# Designing a minibinder for regulatory protein GemA

Target, regulatory protein GemA: MSRLLNKKANLIRLIHIAKQQVGMSEGEYRTLLATVSRGKTSSKDLTAEQLETVLRHMKAQGFEVSQSPSRAEEWQGFATQYDKLRDLWKKLYAEGKVRHNTDHALHSFCAKHGGETWRENGNIQSRLIERLKNWLSRD

Starting binder: MTEDEIDEIMDILDKALRRVQREMRRTGSRDPRLFRIERMLQIAIIRLWVELERLERERRRNQ

Here is the predicted structure of the unmutated complex.
């Protein structure tokens, strides 16, 4: 009994982490819950088996449960994409297309167009990079 | 570490994660240090989940 309740709680914790990491909207999340449970929209109402199914769907969308080979590799990937964003932002500033060449201005732009989870989603980061490239080449 | 101890630590870490996420919402996610702290807490929770599954599987095999 206690182990089952703890298992469900831990699954819900992982699902909330996964939702944020894959960038799933609240509506997409509620739809996924309803689809798996045939109508339930609160994770607390799902069975442990249904919660495992939800987590499998999120893994298919890019949530990784395995321990990565290293945190250094994760940080290196982010740093590389961030450096590209900074370089593009600098070029946009030099061409007068953005008012401020600061990390604050870049971060505000990225959050506005990529969502608040943009730093933890490589696909969002790639789309932001392409967006800035297109902006720089426009005109 | 026992499965019960892991469950307790995961609960503590989840509460800390939610508090960090609340601060990030309040500040508009402008502090990259908070992003790093959130990521570290998420990784810790995930690693404990993996260990918990391993211990549960090992216990079931010994029964």
């Amino acid at each position: 009994m206690s182990r089952l309740l703890n298992k469900k709680a831990n699954l819900i914790r992982l699902i909330h982490i996964a939702k944020q990491q894959v960038g799933m909207s609240e509506g997409e999340y509620r739809t996924l819950l309803a689809t798996v449970s045939r109508g339930k929209t609160s994770s607390k109402d799902l069975t442990a088996e249904q919660l495992e199914t939800v987590l499998r769907h999120m893994k298919a969308q890019g949530f990784e449960v395995s321990q990565s080979p290293s945190r250094a590799e994760e940080w290196q990937g982010f740093a590389t994409q961030y450096d590209k964003l900074r370089d593009l932002w600098k070029k946009l500033y030099a061409e007068g297309k953005v008012r401020h060449n600061t990390d604050h201005a870049l971060h505000s732009f990225c959050a506005k167009h990529g969502g608040e989870t943009w730093r933890e989603n490589g696909n969002i980061q790639s789309r932001l990079i392409e967006r800035l490239k297109n902006w720089l080449s426009r005109d | 570490m026992t499965e019960d101890e892991i469950d307790e630590i995961m609960d503590i870490l989840d509460k800390a994660l939610r508090r960090v996420q609340r601060e990030m919402r309040r500040t508009g996610s402008r502090d990259p240090r908070l992003f790093r702290i959130e990521r570290m807490l998420q990784i810790a929770i995930i690693r404990l989940w993996v260990e918990l599954e391993r211990l549960e599987r090992e216990r079931r095999r010994n029964q």

Every structure and binding effect described here is computed, not measured.

## Trial 1

Q: Is the binder with E3L and R39Q predicted to bind better or worse than the starting design?

A: Far worse. Binder E3, in helix 1, only grazes target R3, and binder R39, in helix 2, has no lasting partner. The variant cannot be placed reliably, and the old contacts do not explain why.

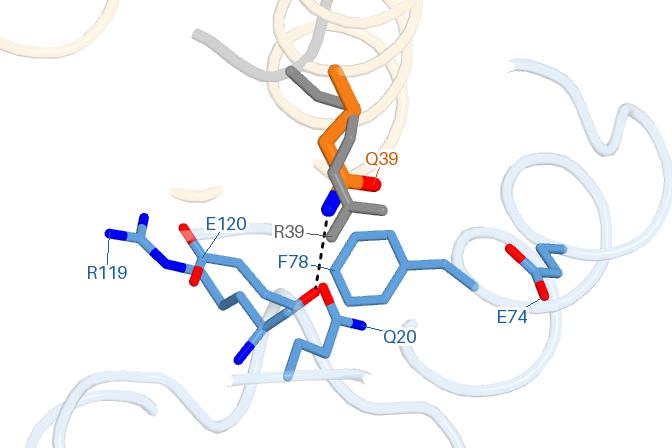
R39Q, with the old side chain gray, the new one orange, and target residues including Q20, E74 and F78 blue. Throughout, dashed lines are the polar contacts of just the one model drawn; only those that persist from model to model count as bonds in the text.

## Trial 2

Q: Would predictions prefer I46S with R47A over the starting design?

A: No, the starting design is expected to bind better. In helix 2, binder I46 rests against target I17, F63 and V65, and binder R47 against target Q67. No dependable pose emerges with the smaller side chains, perhaps because they give up this packing.

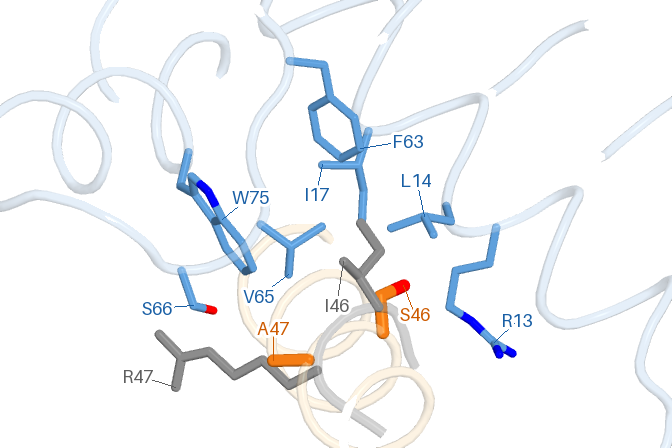
I46S and R47A, with target residues including I17, F63 and V65.

## Trial 3

Q: Does I46L leave predicted binding better or worse?

A: Better, and the replacement is kept. Binder L46 retains target I17 and F63, trading V65 for L14 and Q67. The pose shifts: binder R39 and R47 hydrogen-bond to target Q67 and S68 respectively, and binder I43 meets target P69. Leucine is similarly hydrophobic but branches farther from the backbone, which may fit this patch better.

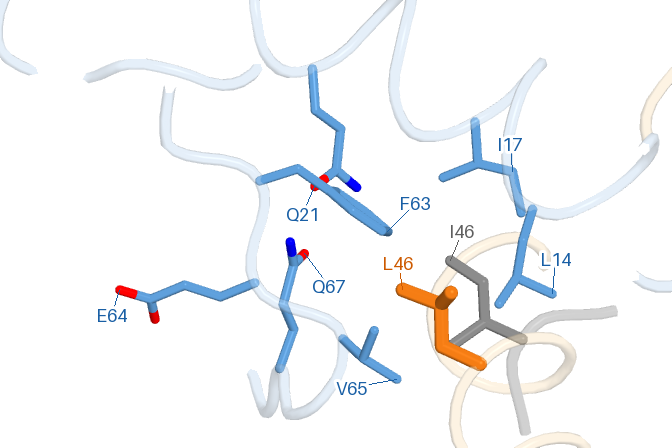
I46L, with target residues including L14, I17, F63 and Q67.

## Trial 4

Q: Is M10Y a predicted upgrade on the best design so far?

A: No, a downgrade. Binder M10, in helix 1, lies against target N10, and tyrosine also reaches target L4. The binder shifts and gains some contacts, but its D7 loses hydrogen bonds to target N6 and N10. The rigid ring may displace the helix.

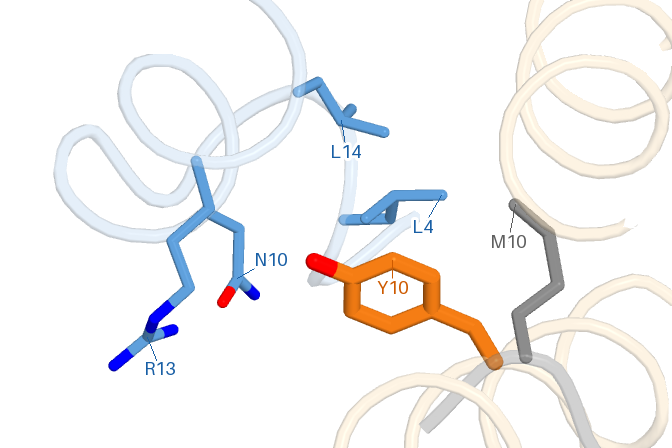
M10Y, with target L4, N10, R13 and L14.

## Trial 5

Q: Assume D11E and I37R are introduced. Is binding predicted to drop?

A: No, it is predicted to rise, and both carry forward. Binder D11, in helix 1, forms a salt bridge with target R13, which E11 merely brushes. Position 37, in helix 2, has no stable target contact either way, and binder R47 loses its bond to target S68. These contacts do not explain the gain.

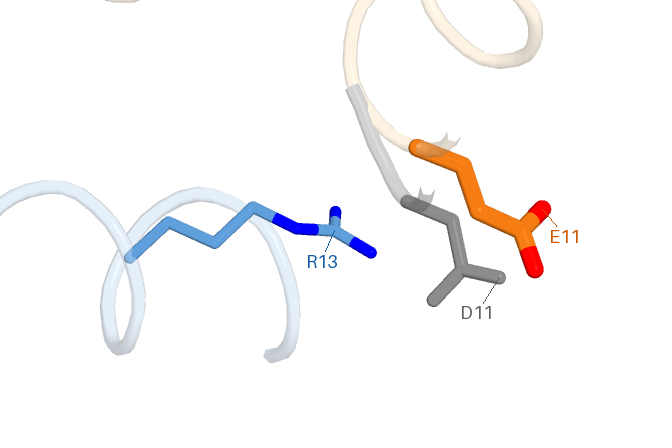
D11E, with target R13.

## Trial 6

Q: Is D7N likely to hurt the modelled interaction?

A: No, it should help, and it is kept. In helix 1, binder N7 still touches target N6 and hydrogen-bonds to N10, giving up a hydrogen bond to N6 and a salt bridge with R3. As the pose shifts, contacts with target F78 and Y82 disappear, while binder R39 pairs with target E73 and binder Q42 bonds to target Q21. These gains may outweigh the losses.

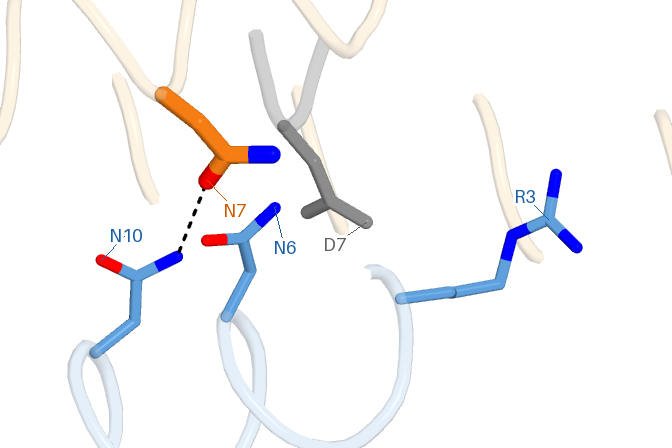
D7N, with target R3, N6 and N10.

## Trial 7

Q: Is the R36A variant expected to bind better or worse than the best design so far?

A: About the same, so R36 stays. This helix 2 arginine hydrogen-bonds to the backbone of target E73. With alanine, the pose shifts, and binder A36 and R39 both meet target W75, the latter leaving target Q67 and E73. New packing may offset the lost polar contacts.

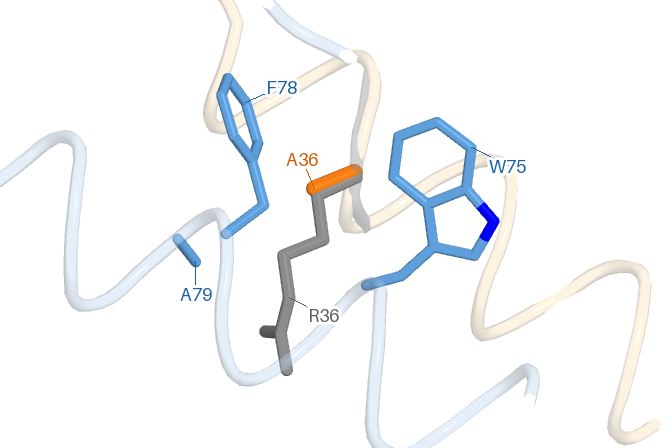
R36A, with the old binder laid onto the new pose beside target W75, F78 and A79.

## Trial 8

Q: Would D14E with E38L be preferred for engaging the target?

A: No, the best design so far is predicted to bind far better. Binder D14, in helix 1, forms a salt bridge with target R13, while binder E38, in helix 2, skims target Q20. The variant has no reliable pose. Glutamate preserves the charge at 14, so length may matter, but either replacement could be responsible.

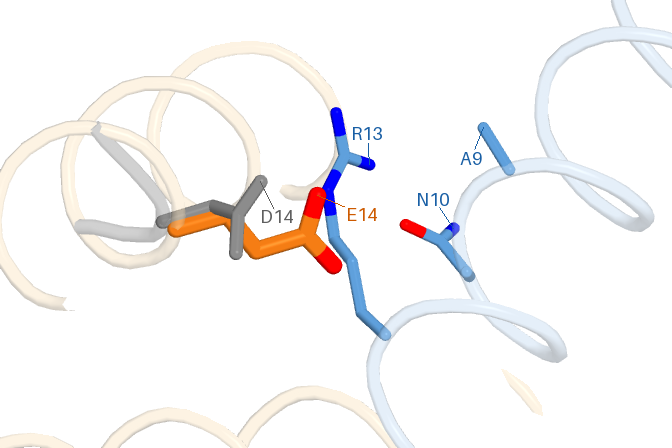
D14E laid onto the earlier pose, with target A9, N10 and R13.

## Trial 9

Q: Do M10W and E38N leave computed binding better or worse?

A: Far worse. Binder W10 touches target L4 as well as N10, binder position 38 loses its faint contact with target Q20, and the binder docks differently. Tryptophan's bulk is a plausible cause, though this pair does not isolate it.

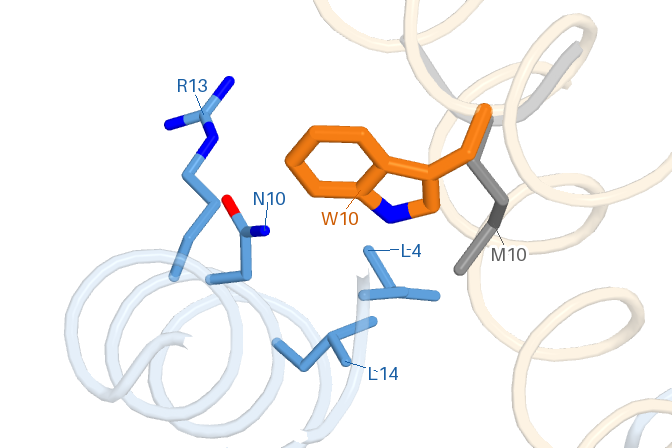
M10W, with the old binder laid onto the new pose beside target L4, N10, R13 and L14.

## Trial 10

Q: Is E38R with L46A an upgrade?

A: No, a predicted downgrade. Binder R38 makes fuller contact with target Q20, but binder A46 keeps only target Q67, losing L14, I17 and F63. Alanine is probably too short to cover that hydrophobic patch, although R38 may also contribute.

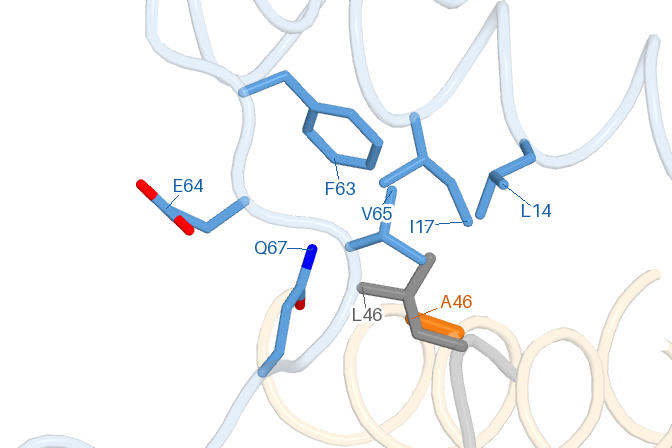
L46A, with target residues including L14, I17, F63 and Q67.

## Trial 11

Q: Suppose E3L is introduced alone. Is binding predicted to drop?

A: Yes, sharply. In the best design so far, binder E3 forms a salt bridge with target R3, whereas uncharged leucine finds no steady partner. The pose shifts, separating binder R39 from target Q67 and loosening contacts with target P69 and E73. The charge pair may anchor this end of helix 1.

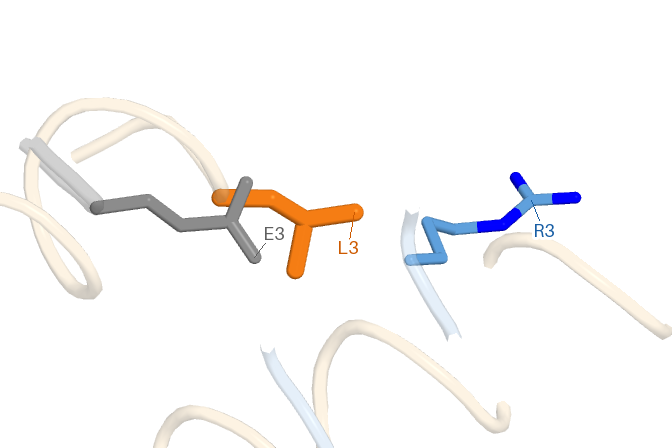
E3L, with target R3.

## Trial 12

Q: Are D14P and R18E likely to hurt the interaction?

A: Yes, the predicted harm is large. Binder D14 pairs with target R13, while binder R18, also in helix 1, has no regular target contact. The variant's placement is uncertain. Proline removes the charge and may distort the helix, though its effect cannot be separated from the charge reversal at 18.

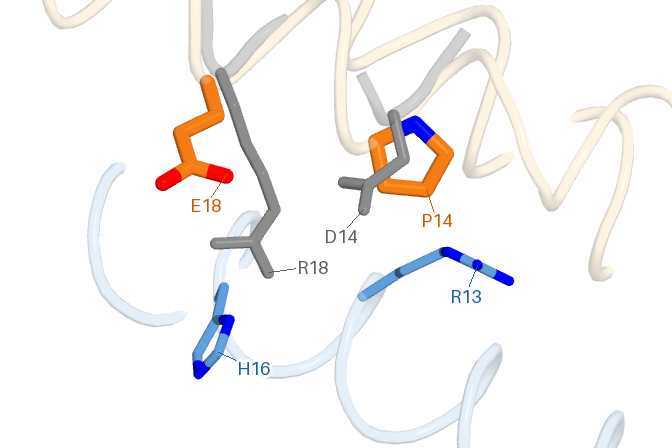
D14P and R18E laid onto the earlier pose, with target R13 and H16.

## Trial 13

Q: Would L46R bind better or worse than the best design so far?

A: Far worse, by prediction. Binder L46 nestles among target L14, I17, F63 and Q67, and with arginine no convincing pose appears. Burying a long, charged side chain in this mostly nonpolar patch is probably costly.

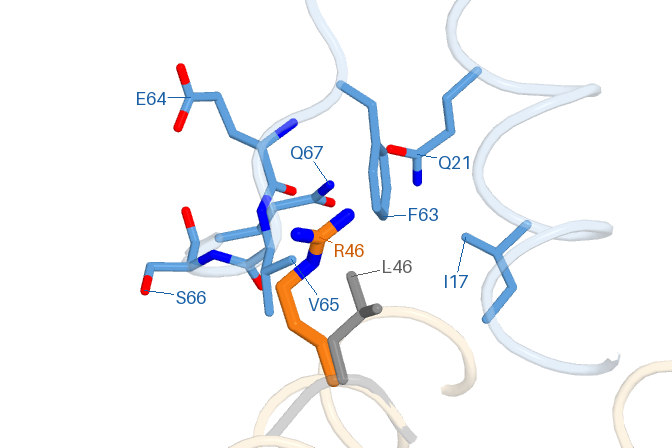
L46R laid onto the earlier pose, with target residues including I17, F63 and Q67.

## Trial 14

Q: Would predictions favor M10Q with E38L over the best design so far?

A: No, expected binding is far weaker. The binder adopts another pose, with its position 10 moving from target N10 to H104 and its position 38 leaving target Q20. Both trials containing E38L fare badly, but neither tests it alone.

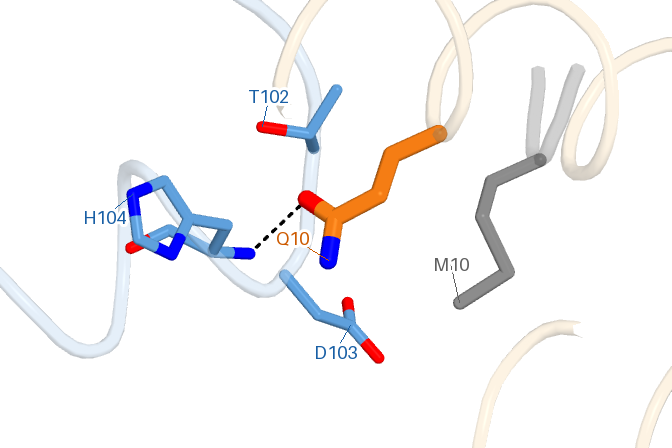
M10Q, with the old binder laid onto the new pose beside target T102, D103 and H104.

## Trial 15

Q: Do E3Q and I45P leave modelled binding better or worse?

A: Far worse. In a different pose, binder Q3 trades the salt bridge for hydrogen bonds to the backbone of target R3, L4 and N6. Binder P45, like I45, touches target I17. The lost charge, a proline disturbing helix 2, or both may be responsible.

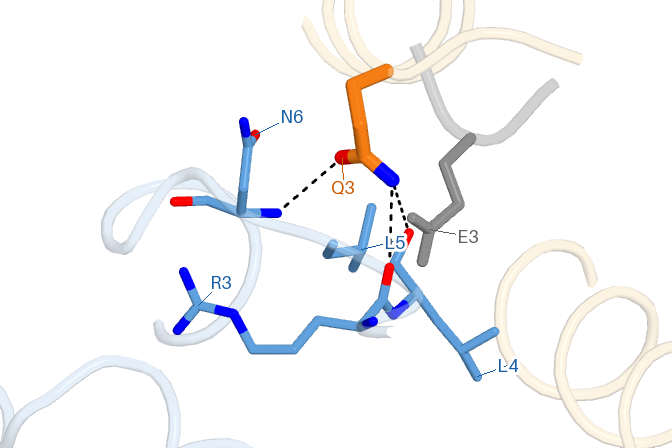
E3Q, with the old binder laid onto the new pose beside target R3, L4, L5 and N6.

## Trial 16

Q: Is M10F a predicted upgrade?

A: No, a large downgrade. Binder F10 keeps target N10 and adds L4, as the other aromatic replacements do, but the binder sits differently. Slender, flexible methionine seems to fit where rings force a rearrangement.

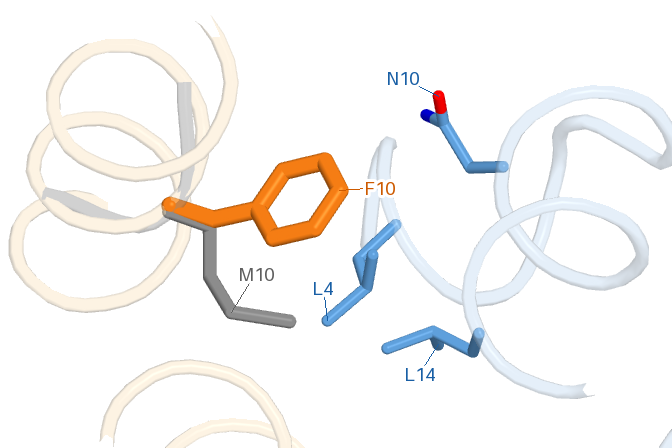
M10F, with the old binder laid onto the new pose beside target L4, N10 and L14.

## What the predictions favor

The best design overall comes from trial 6. It carries D7N, D11E, I37R and I46L and is predicted to bind far better than the start, with a confidently modelled interface.

Final binder: MTEDEINEIMEILDKALRRVQREMRRTGSRDPRLFRRERMLQIAILRLWVELERLERERRRNQ

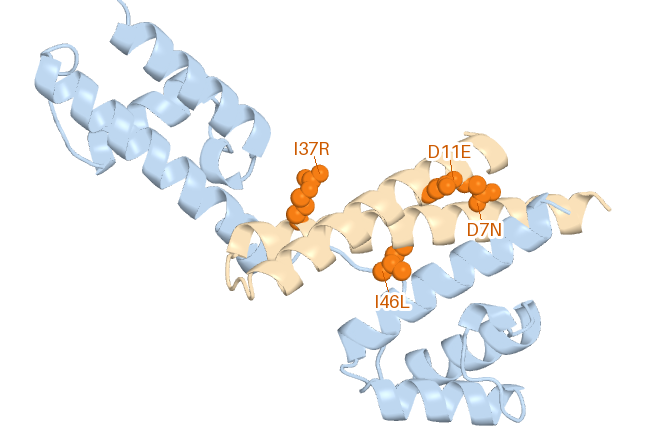
The final complex, with the target pale blue, the binder pale orange and side chains that differ from the start as orange spheres.

On binder helix 2, predictions favor hydrophobic packing, with leucine at 46 against target L14, I17 and F63. Binder I45 adds contact with target I17, and binder W49, never varied, covers target N10, L11 and L14. Polar contacts border this patch: binder Q42 with target Q20 and Q21, and binder R39 with target Q67 and E73.

On binder helix 1, they favor glutamate at 3 and aspartate at 14, facing target R3 and R13, and neutral asparagine at 7 and methionine at 10, both beside target N10. The evidence for D14, for keeping E38, and for E11 and R37 comes only from paired replacements.

The predictions argue against leucine at 3, aromatic rings at 10 and arginine at 46. Paired trials also suggest avoiding small side chains at 46 and proline within either helix.